# An antibody Fv against a DNA-binding protein, mutation by mutation

The starting design is an antibody Fv modelled against a DNA-binding protein, or possibly one domain of it.

Target: MEGNLPPIDLLNAPPVMPWRQFADWIRMNDEHDVVWGWIRNGYIPSHKVGKYVMVNVALLVKQLMEKEWDS

Starting design: VH: QVQLVESGPEMRKPGESLKISCKTSGYIFKYDRIAWVRQLPGKGLQWMGIIQPSNSVTRYHPSVQGHVTMSTDSSLTTAYLQWSSLKASDTGIYYCAREASGGEESGILESWGQGTLVTVSS VL: DIQLTQSPDSLAVSLGERATINCKSSQSLYVPNLDDNILAWYQHKSGQPPKLLFFWASERGSGVSDRFSGSGSGTDFTLTIDNLQAEDVALYYCQHENNGIVNFGQGTKLEIK

Structure prediction before any mutation:
């Protein structure tokens, strides 16, 4: 029972999240340092809003939906 | 209210084992990382490492890798720091600290224990 | 791999005066996509645990007096204490996180002259 994560709900996701909440939401609760690395290297869309680092979930979802695989 | 309460002072001889504890309360233990920071005599603060309680994933500073072990017990909401074989150079004060849980940058330590004095001498 | 060097190692300042403590990093702490610097300051008074003063170089921690300020960018950072009070006697440390490893500067001892 412990370790079961809720399903990711892309249709009802908040448009922005504090970065630790985002890490939890994508089932990386135990790997916050990895998600921090993505943010610091600019691999996912994020912005500092006041003192908090926010992930732009709306933009990230849009980018992921538009990705195409090489043929 | 977030509290971290560390175990009392310890006196040991070189080669002996030791396990000190950091009892936490006032937050959800399994989600927030716990760091250990020490101050050796005549030295500044040294971050020793950090542990994620939910999965025991641990990061050690290279200077202490292999010398200490961090662990947790979620049922007791307690973090531990232990040595299998103490050295005289381990004499110092050992703090536990909870990493900030919001949108702050990684590695920020907001809540601290009172410190455990460890004395290792013949 | 990032080294933090504080200056001075110690200083004595008269009550009511300004104390200035510097922290220099071996590499830039600026994160372009966040437009800020990953740098924190801590106060460590004798007989007490360390206390967070600033993060993001200049963002004030909880319960930190207005007399304190943090500033700087890139490789050079400053902690300033205005109107020095006796309770400000402490060791002061800058801190940076890189790739999951945290390092402190060597510390600066502040005393009353």
């Amino acid at each position: 029972m412990e370790g079961n994560l809720p399903p990711i709900d892309l249709l009802n996701a908040p448009p922005v999240m504090p970065w630790r909440q985002f890490a939890d939401w994508i089932r990386m609760n135990d790997e916050h340092d990895v998600v921090w690395g993505w943010i610091r290297n600019g691999y996912i869309p994020s912005h500092k809003v006041g003192k908090y680092v926010m992930v732009n979930v709306a933009l990230l979802v849009k980018q992921l939906m538009e990705k195409e695989w090489d043929s | 209210q977030v509290q971290l309460v560390e175990s009392g002072p310890e006196m040991r001889k070189p080669g002996e084992s030791l396990k000190i504890s950091c009892k936490t309360s006032g937050y959800i233990f399994k989600y927030d990382r716990i760091a250990w920071v020490r101050q050796l005599p005549g030295k500044g603060l040294q971050w020793m490492g950090i542990i994620q309680p939910s999965n025991s994933v641990t990061r050690y500073h290279p200077s202490v890798q292999g010398h200490v072990t961090m662990s947790t017990d979620s049922s007791l909401t307690t973090a531990y720091l232990q040595w299998s074989s103490l050295k005289a150079s381990d004499t110092g004060i050992y703090y536990c600290a909870r990493e900030a849980s919001g949108g702050e940058e990684s590695g920020i330590l907001e809540s601290w224990g009172q410190g455990t004095l460890v004395t290792v001498s013949s | 791999d990032i080294q933090l060097t504080q200056s001075p190692d110690s200083l004595a300042v008269s009550l009511g005066e300004r104390a200035t403590i510097n922290c220099k990093s071996s590499q830039s702490l600026y994160v372009p996509n966040l437009d800020d610097n990953i740098l924190a300051w801590y106060q460590h008074k004798s007989g007490q645990p360390p206390k967070l003063l600033f993060f993001w170089a200049s963002e004030r921690g909880s319960g930190v007096s207005d007399r304190f300020s943090g500033s700087g960018s890139g490789t050079d950072f400053t902690l300033t204490i205005d109107n020095l009070q006796a309770e400000d006697v402490a060791l002061y440390y800058c801190q940076h996180e890189n790739n999951g490893i945290v390092n402190f500067g060597q510390g600066t001892k502040l005393e009353i002259k």

Binder residues are marked VH or VL and numbered sequentially along each chain, not by an antibody scheme; unmarked residues belong to the target. CDR-H3 runs past Trp19, Arg20 and Trp36 to Val53, while CDR-H2 meets Asp30 and Asp33. CDR-L1 and CDR-L3 flank Arg40, and CDR-L2 lies against Lys48 and Lys51.

All structures and effects here are computed, and none has been confirmed by experiment. Each step is compared with the parent sequence, the best design up to that point.

## CDR-H3 beside Arg20

What does VH A100G do?

Prediction: The mutation is tolerated but brings no gain, so the parent stays. VH Ala100 hydrogen-bonds to Arg20 through its backbone, whereas the glycine makes no steady contact. Nearby backbone bonds to Arg20 also go, perhaps offset by new packing of VH Glu104 on Lys51.

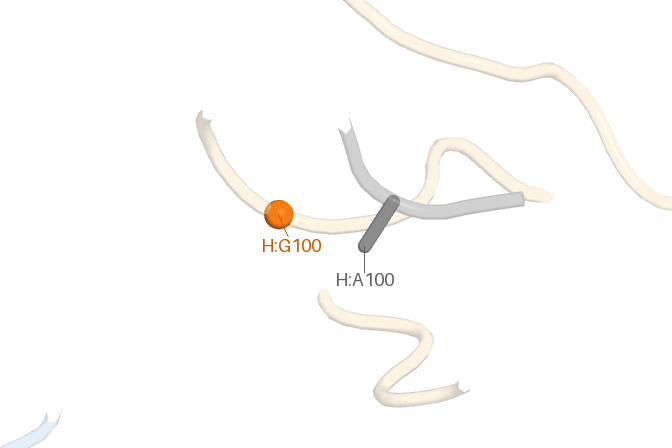
VH A100G, with no target residue near enough to draw; close-ups show old side chains in gray, new ones in orange and target residues in blue. Here and below, any dashes link polar atoms that lie close in one sampled model; only those that persist from model to model count as bonds in the text.

What follows from the charge reversal VH E105R?

Prediction: It scores below the parent and is dropped. VH Glu105 packs on Trp36 and bonds to Arg20 through its backbone; with arginine, no reliable pose emerges. A long cation may sit poorly so near Arg20.

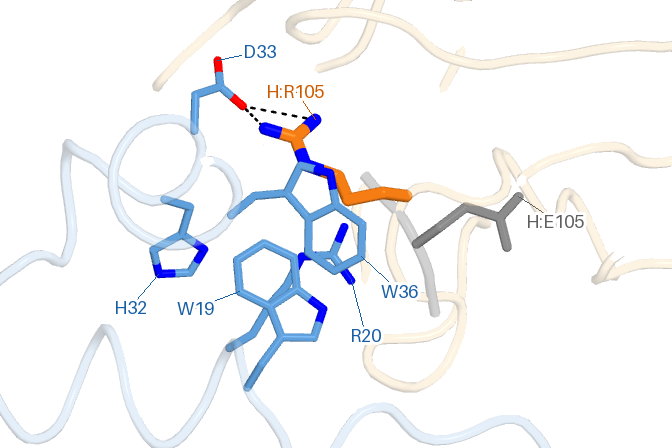
VH E105R among Trp19, Arg20, His32, Asp33 and Trp36.

## The VL loops around Arg40

How does VL D35N fare?

Prediction: The score is essentially unchanged, and the parent stays. Neither side chain touches the target steadily, so this CDR-L1 charge seems to matter little.

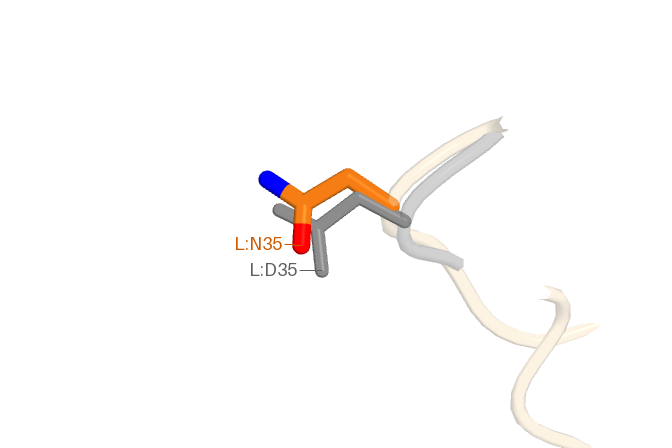
VL D35N, with no target residue within drawing range.

What happens with VL I38K?

Prediction: It is expected to be a weaker binder and is discarded. VL Ile38 packs on Trp36 and Arg40, and the lysine variant cannot be placed with confidence. Trading a hydrophobic contact for a positive charge beside Arg40 is a plausible cause.

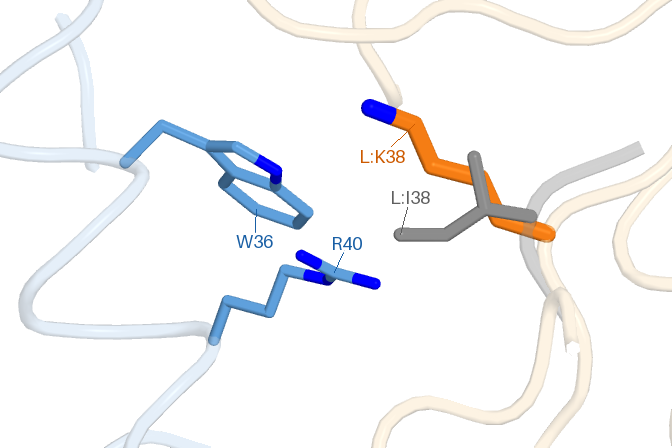
VL I38K next to Trp36 and Arg40.

What is the effect of VL N98F?

Prediction: It scores level with the parent and is not kept. A hydrogen bond to Arg40 gives way to ring packing on the same residue, apparently an even trade. Further away, CDR-H3 loses backbone bonds to Arg20 and gains packing on Lys51.

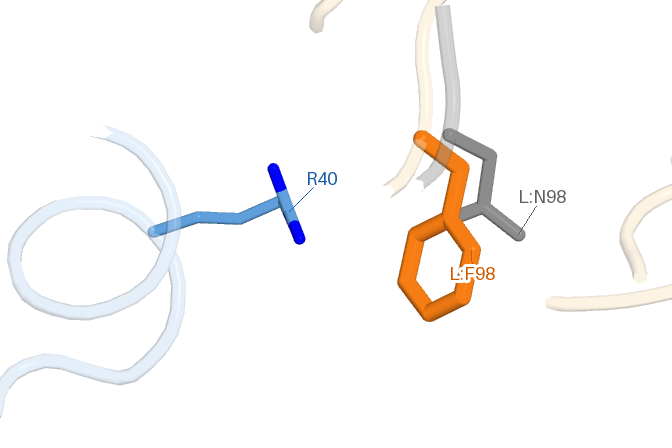
VL N98F beside Arg40.

And VL N99H, one position along?

Prediction: The mutation is tolerated, without displacing the parent. Asparagine and histidine both only graze Arg40. CDR-H3 shifts as in the previous step, which suggests that the shift is not specific to either mutation.

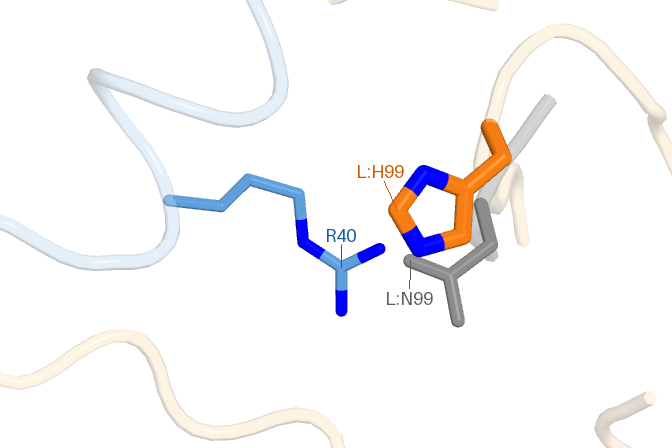
VL N99H near Arg40.

## Polar contacts across both chains

What comes of combining VH R59N/G102Q with VL E97Q?

Prediction: The combination is damaging and is dropped. In the parent, VH Arg59 forms a salt bridge with Asp33 and the VH Gly102 backbone bonds to Arg20. VL Glu97 pairs with Arg40 and hydrogen-bonds to Trp36. The variant has no dependable pose, and this step cannot apportion the blame.

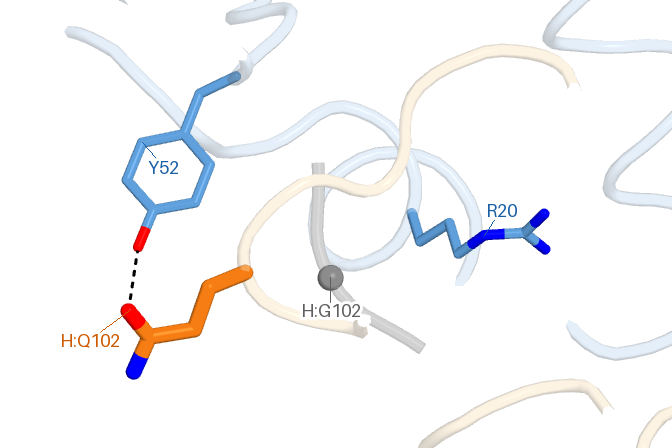
VH G102Q, one of the combined mutations, with Arg20 and Tyr52.

What does VL E97Q do alone?

Prediction: It scores below the parent, again without a trustworthy pose, so the glutamate stays. Glutamine has a similar shape but no charge, which points to the salt bridge with Arg40 as important here. The accompanying VH mutations remain untested alone.

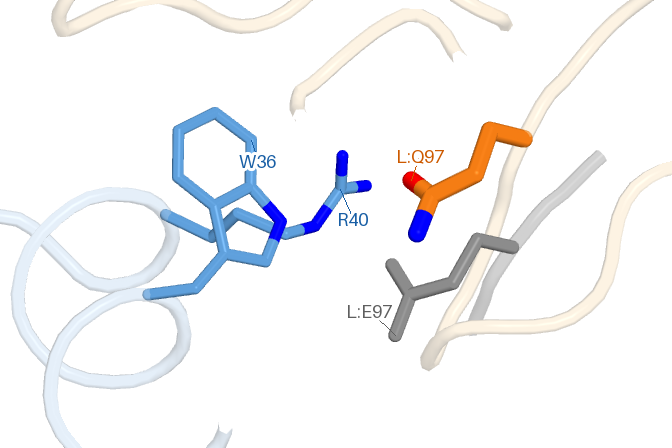
VL E97Q beside Trp36 and Arg40.

## The tip of CDR-H3

How does the interface respond to VH G103Q?

Prediction: It deteriorates in the model, and the glycine is retained. VH Gly103 pairs backbone to backbone with Val53, on a target strand, while the glutamine variant finds no convincing pose. The loop may need glycine's small size or unusual backbone angles.

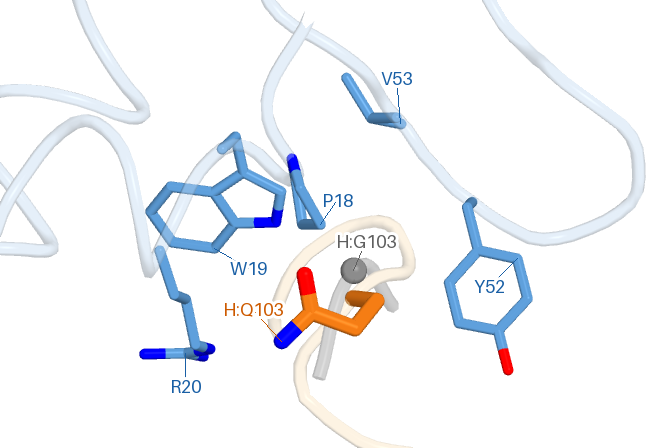
VH G103Q among Pro18, Trp19, Arg20, Tyr52 and Val53.

What does VH E105P bring?

Prediction: The modelled interface improves, and this becomes the parent sequence. Proline keeps both the packing on Trp36 and the backbone bond to Arg20, so the contacts do not explain the gain. Its ring may hold the loop in a suitable shape.

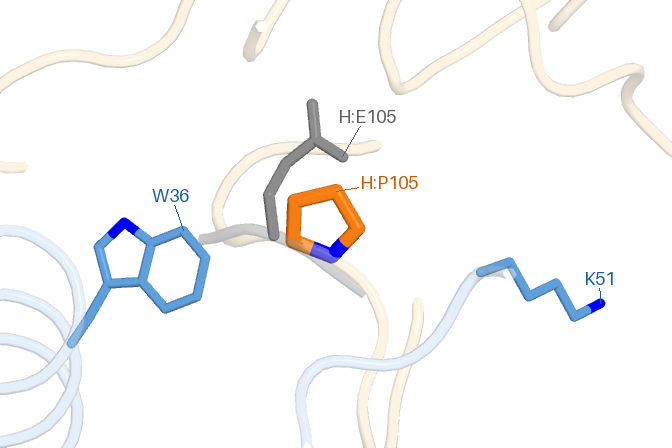
VH E105P with Trp36 and Lys51.

What about VH S106D next door?

Prediction: It is tolerated, with no gain to carry forward. Aspartate packs on Trp19 and Trp36 as serine does. It also brings a like charge close to Asp33, at no apparent net cost.

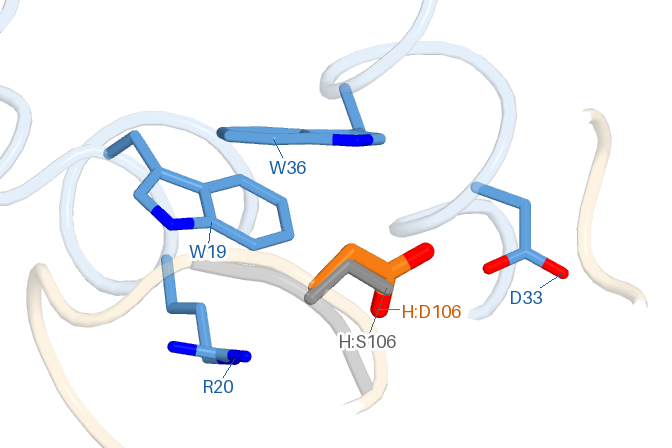
VH S106D among Trp19, Arg20, Asp33 and Trp36.

## CDR-L3 near Asp33

What is the result of VL G100I?

Prediction: It is predicted to impair binding and is set aside. The glycine only brushes Asp33, and isoleucine makes no steady contact. VH Arg33 loses a salt bridge with the target's Asp33, and VH Asn55 a hydrogen bond to Asp30, so the added bulk may act indirectly by shifting the pose.

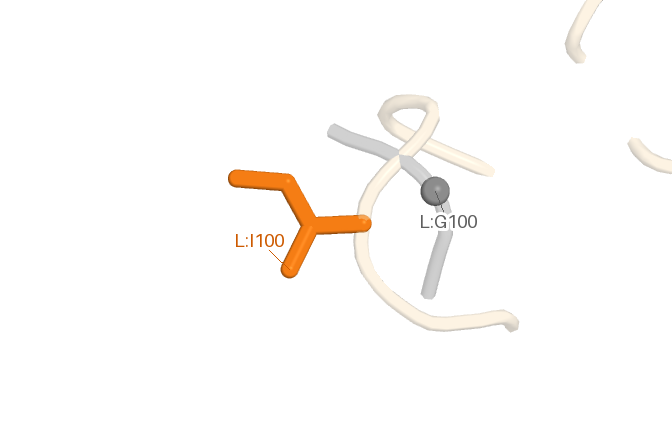
VL G100I, with the old binder overlaid on the new pose and no target residue close enough to draw.

## CDR-H3 between Trp36 and the target strand

How does VH P105D compare?

Prediction: It scores far below the parent, and proline stays. No credible pose remains to show the former contacts with Trp36 and Arg20. Aspartate gives up the ring's rigidity and offers a tryptophan little nonpolar surface, either of which could contribute.

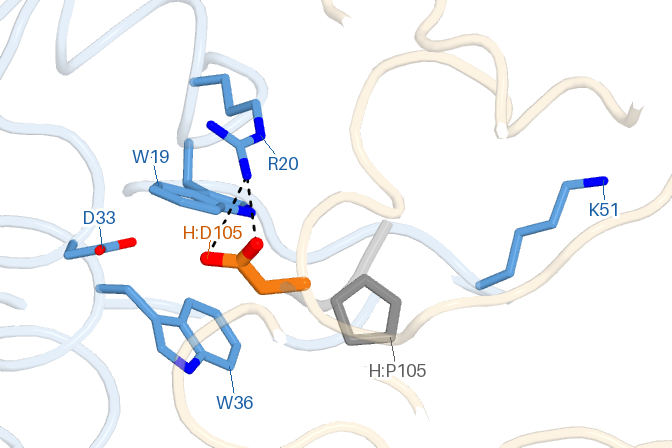
VH P105D among Trp19, Arg20, Asp33, Trp36 and Lys51.

What does VH E104L change?

Prediction: The mutation is advantageous and joins the parent sequence. Leucine preserves the backbone bonds to Trp19 and Arg20 and the packing on Tyr52, and adds packing on Lys51. An aromatic ring and a lysine's hydrocarbon stem plausibly suit a nonpolar neighbor.

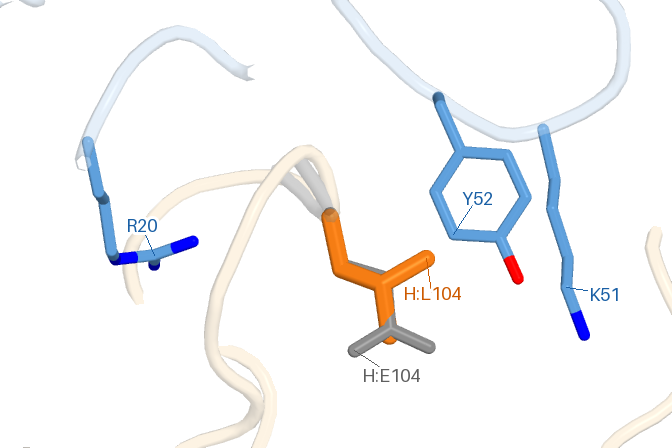
VH E104L with Arg20, Lys51 and Tyr52.

What does leucine do one position earlier, in VH G103L?

Prediction: The modelled interface deteriorates sharply, and the mutation is dropped. Leucine keeps the Val53 pairing and adds packing on Pro18 and Tyr52, but VH Ala100, VH Gly102 and VH Leu104 lose their backbone bonds to Arg20. Similar losses were tolerated earlier, so they may not be the whole cause. Together with the glutamine result, this suggests that the loop needs glycine here.

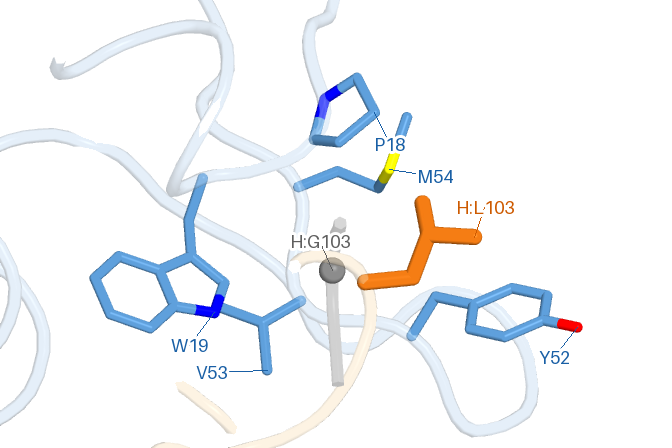
VH G103L among Pro18, Trp19, Tyr52, Val53 and Met54.

What follows from VH D32S/A100G/S106P?

Prediction: The set is predicted to improve binding, and all of it is carried forward. VH position 32, in CDR-H1, has no steady contact before or after. VH Gly100 keeps the backbone bond to Arg20, and VH Pro106 packs on Trp19 and Trp36 as serine did.

Meanwhile, VH Pro105 loses its bond to Arg20, VL Ile38 its packing on Arg40, and VL Glu97 its bond to Trp36, so the contacts leave the gain unexplained. Another proline might steady the loop, but no single mutation can be credited; VH A100G alone was neutral in the starting design.

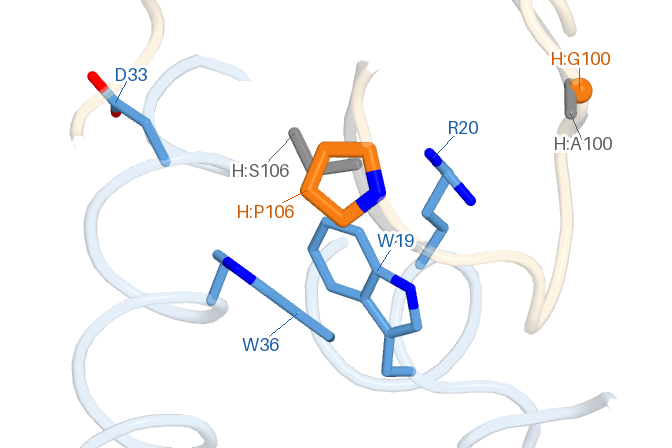
VH A100G/S106P with Trp19, Arg20, Asp33 and Trp36.

## CDR-L1 and CDR-L2

How does VL N33Y/F55P/W56Y fare?

Prediction: The variant is expected to be a weaker binder and is not kept. VL Tyr33 packs on Asn41 and Gly42 but lacks the asparagine's hydrogen bond to the Ile39 backbone. VL Pro55, in the framework, scarcely reaches Lys51, where phenylalanine packed. VL Tyr56 retains the tryptophan's contacts with Lys48 and Lys51 but misses Val53. A new salt bridge from VL Glu59 to Lys48 apparently cannot compensate, and the individual effects are unresolved.

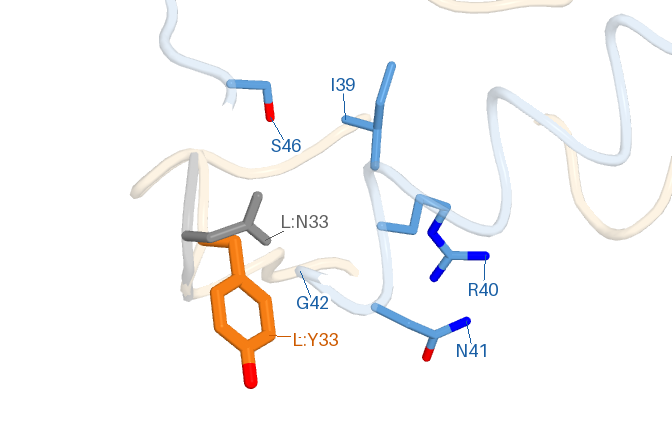
VL N33Y among Ile39, Arg40, Asn41, Gly42 and Ser46.

## CDR-H3 against Trp36

What happens with VH P105M?

Prediction: It scores below the parent and is discarded. Methionine loses proline's packing on Trp36, and the backbone bonds from VH Gly100 and VH Gly102 to Arg20 disappear. Hydrophobicity alone seems insufficient: proline outperforms glutamate, aspartate and methionine, and arginine falls below glutamate, which points to the ring's shape.

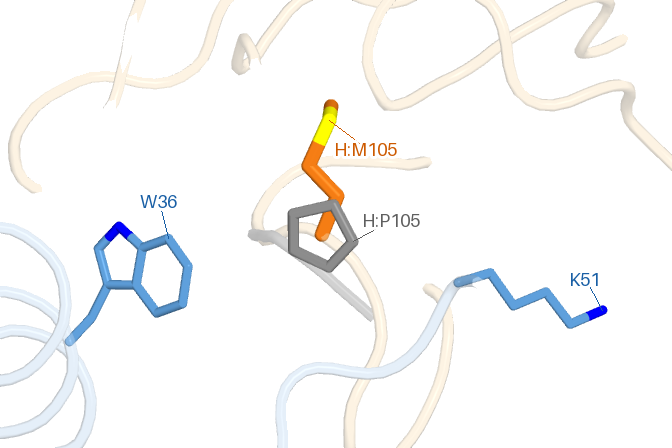
VH P105M with Trp36 and Lys51.

## What the target wants

The best design carries VH D32S/A100G/E104L/E105P/S106P with VL unchanged. It scores far above the starting design, and its interface is modelled with confidence.

Final design: VH: QVQLVESGPEMRKPGESLKISCKTSGYIFKYSRIAWVRQLPGKGLQWMGIIQPSNSVTRYHPSVQGHVTMSTDSSLTTAYLQWSSLKASDTGIYYCAREGSGGLPPGILESWGQGTLVTVSS VL: DIQLTQSPDSLAVSLGERATINCKSSQSLYVPNLDDNILAWYQHKSGQPPKLLFFWASERGSGVSDRFSGSGSGTDFTLTIDNLQAEDVALYYCQHENNGIVNFGQGTKLEIK

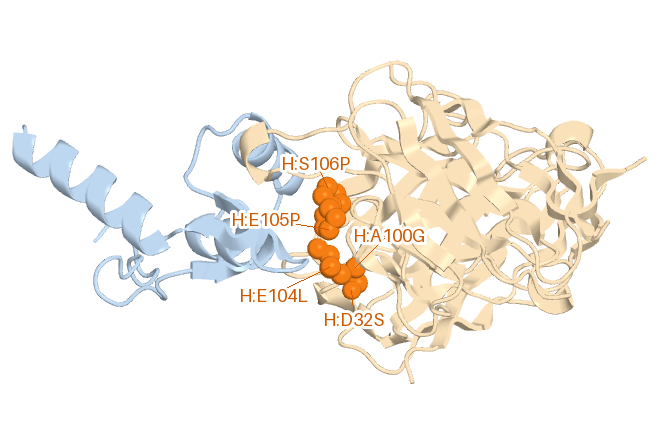
The final complex, with the target in pale blue, the binder in pale orange and side chains that differ from the start as orange spheres.

The predictions favor a CDR-H3 that offers its backbone to Trp19, Arg20 and Val53. That means glycine at VH 103, leucine at VH 104 against Lys51 and Tyr52, and proline at VH 105 against Trp36. Proline at VH 106 fits too, though its support comes only from a combined step.

Around this loop, the model pairs VH Glu99 with Arg20, VH Arg59 with Asp33 and VL Asp36 with Lys48. It favors keeping hydrophobic VL Ile38 on Trp36 and, as a group, VL Asn33, VL Phe55 and VL Trp56. VL Glu97 is preferred over glutamine in the starting design, although it is not among the final contacts. VL 35, 98 and 99 accept the substitutions tried.

The predictions argue against bulk at VH 103 or VL 100, lysine at VL 38, and charged or long flexible side chains at VH 105.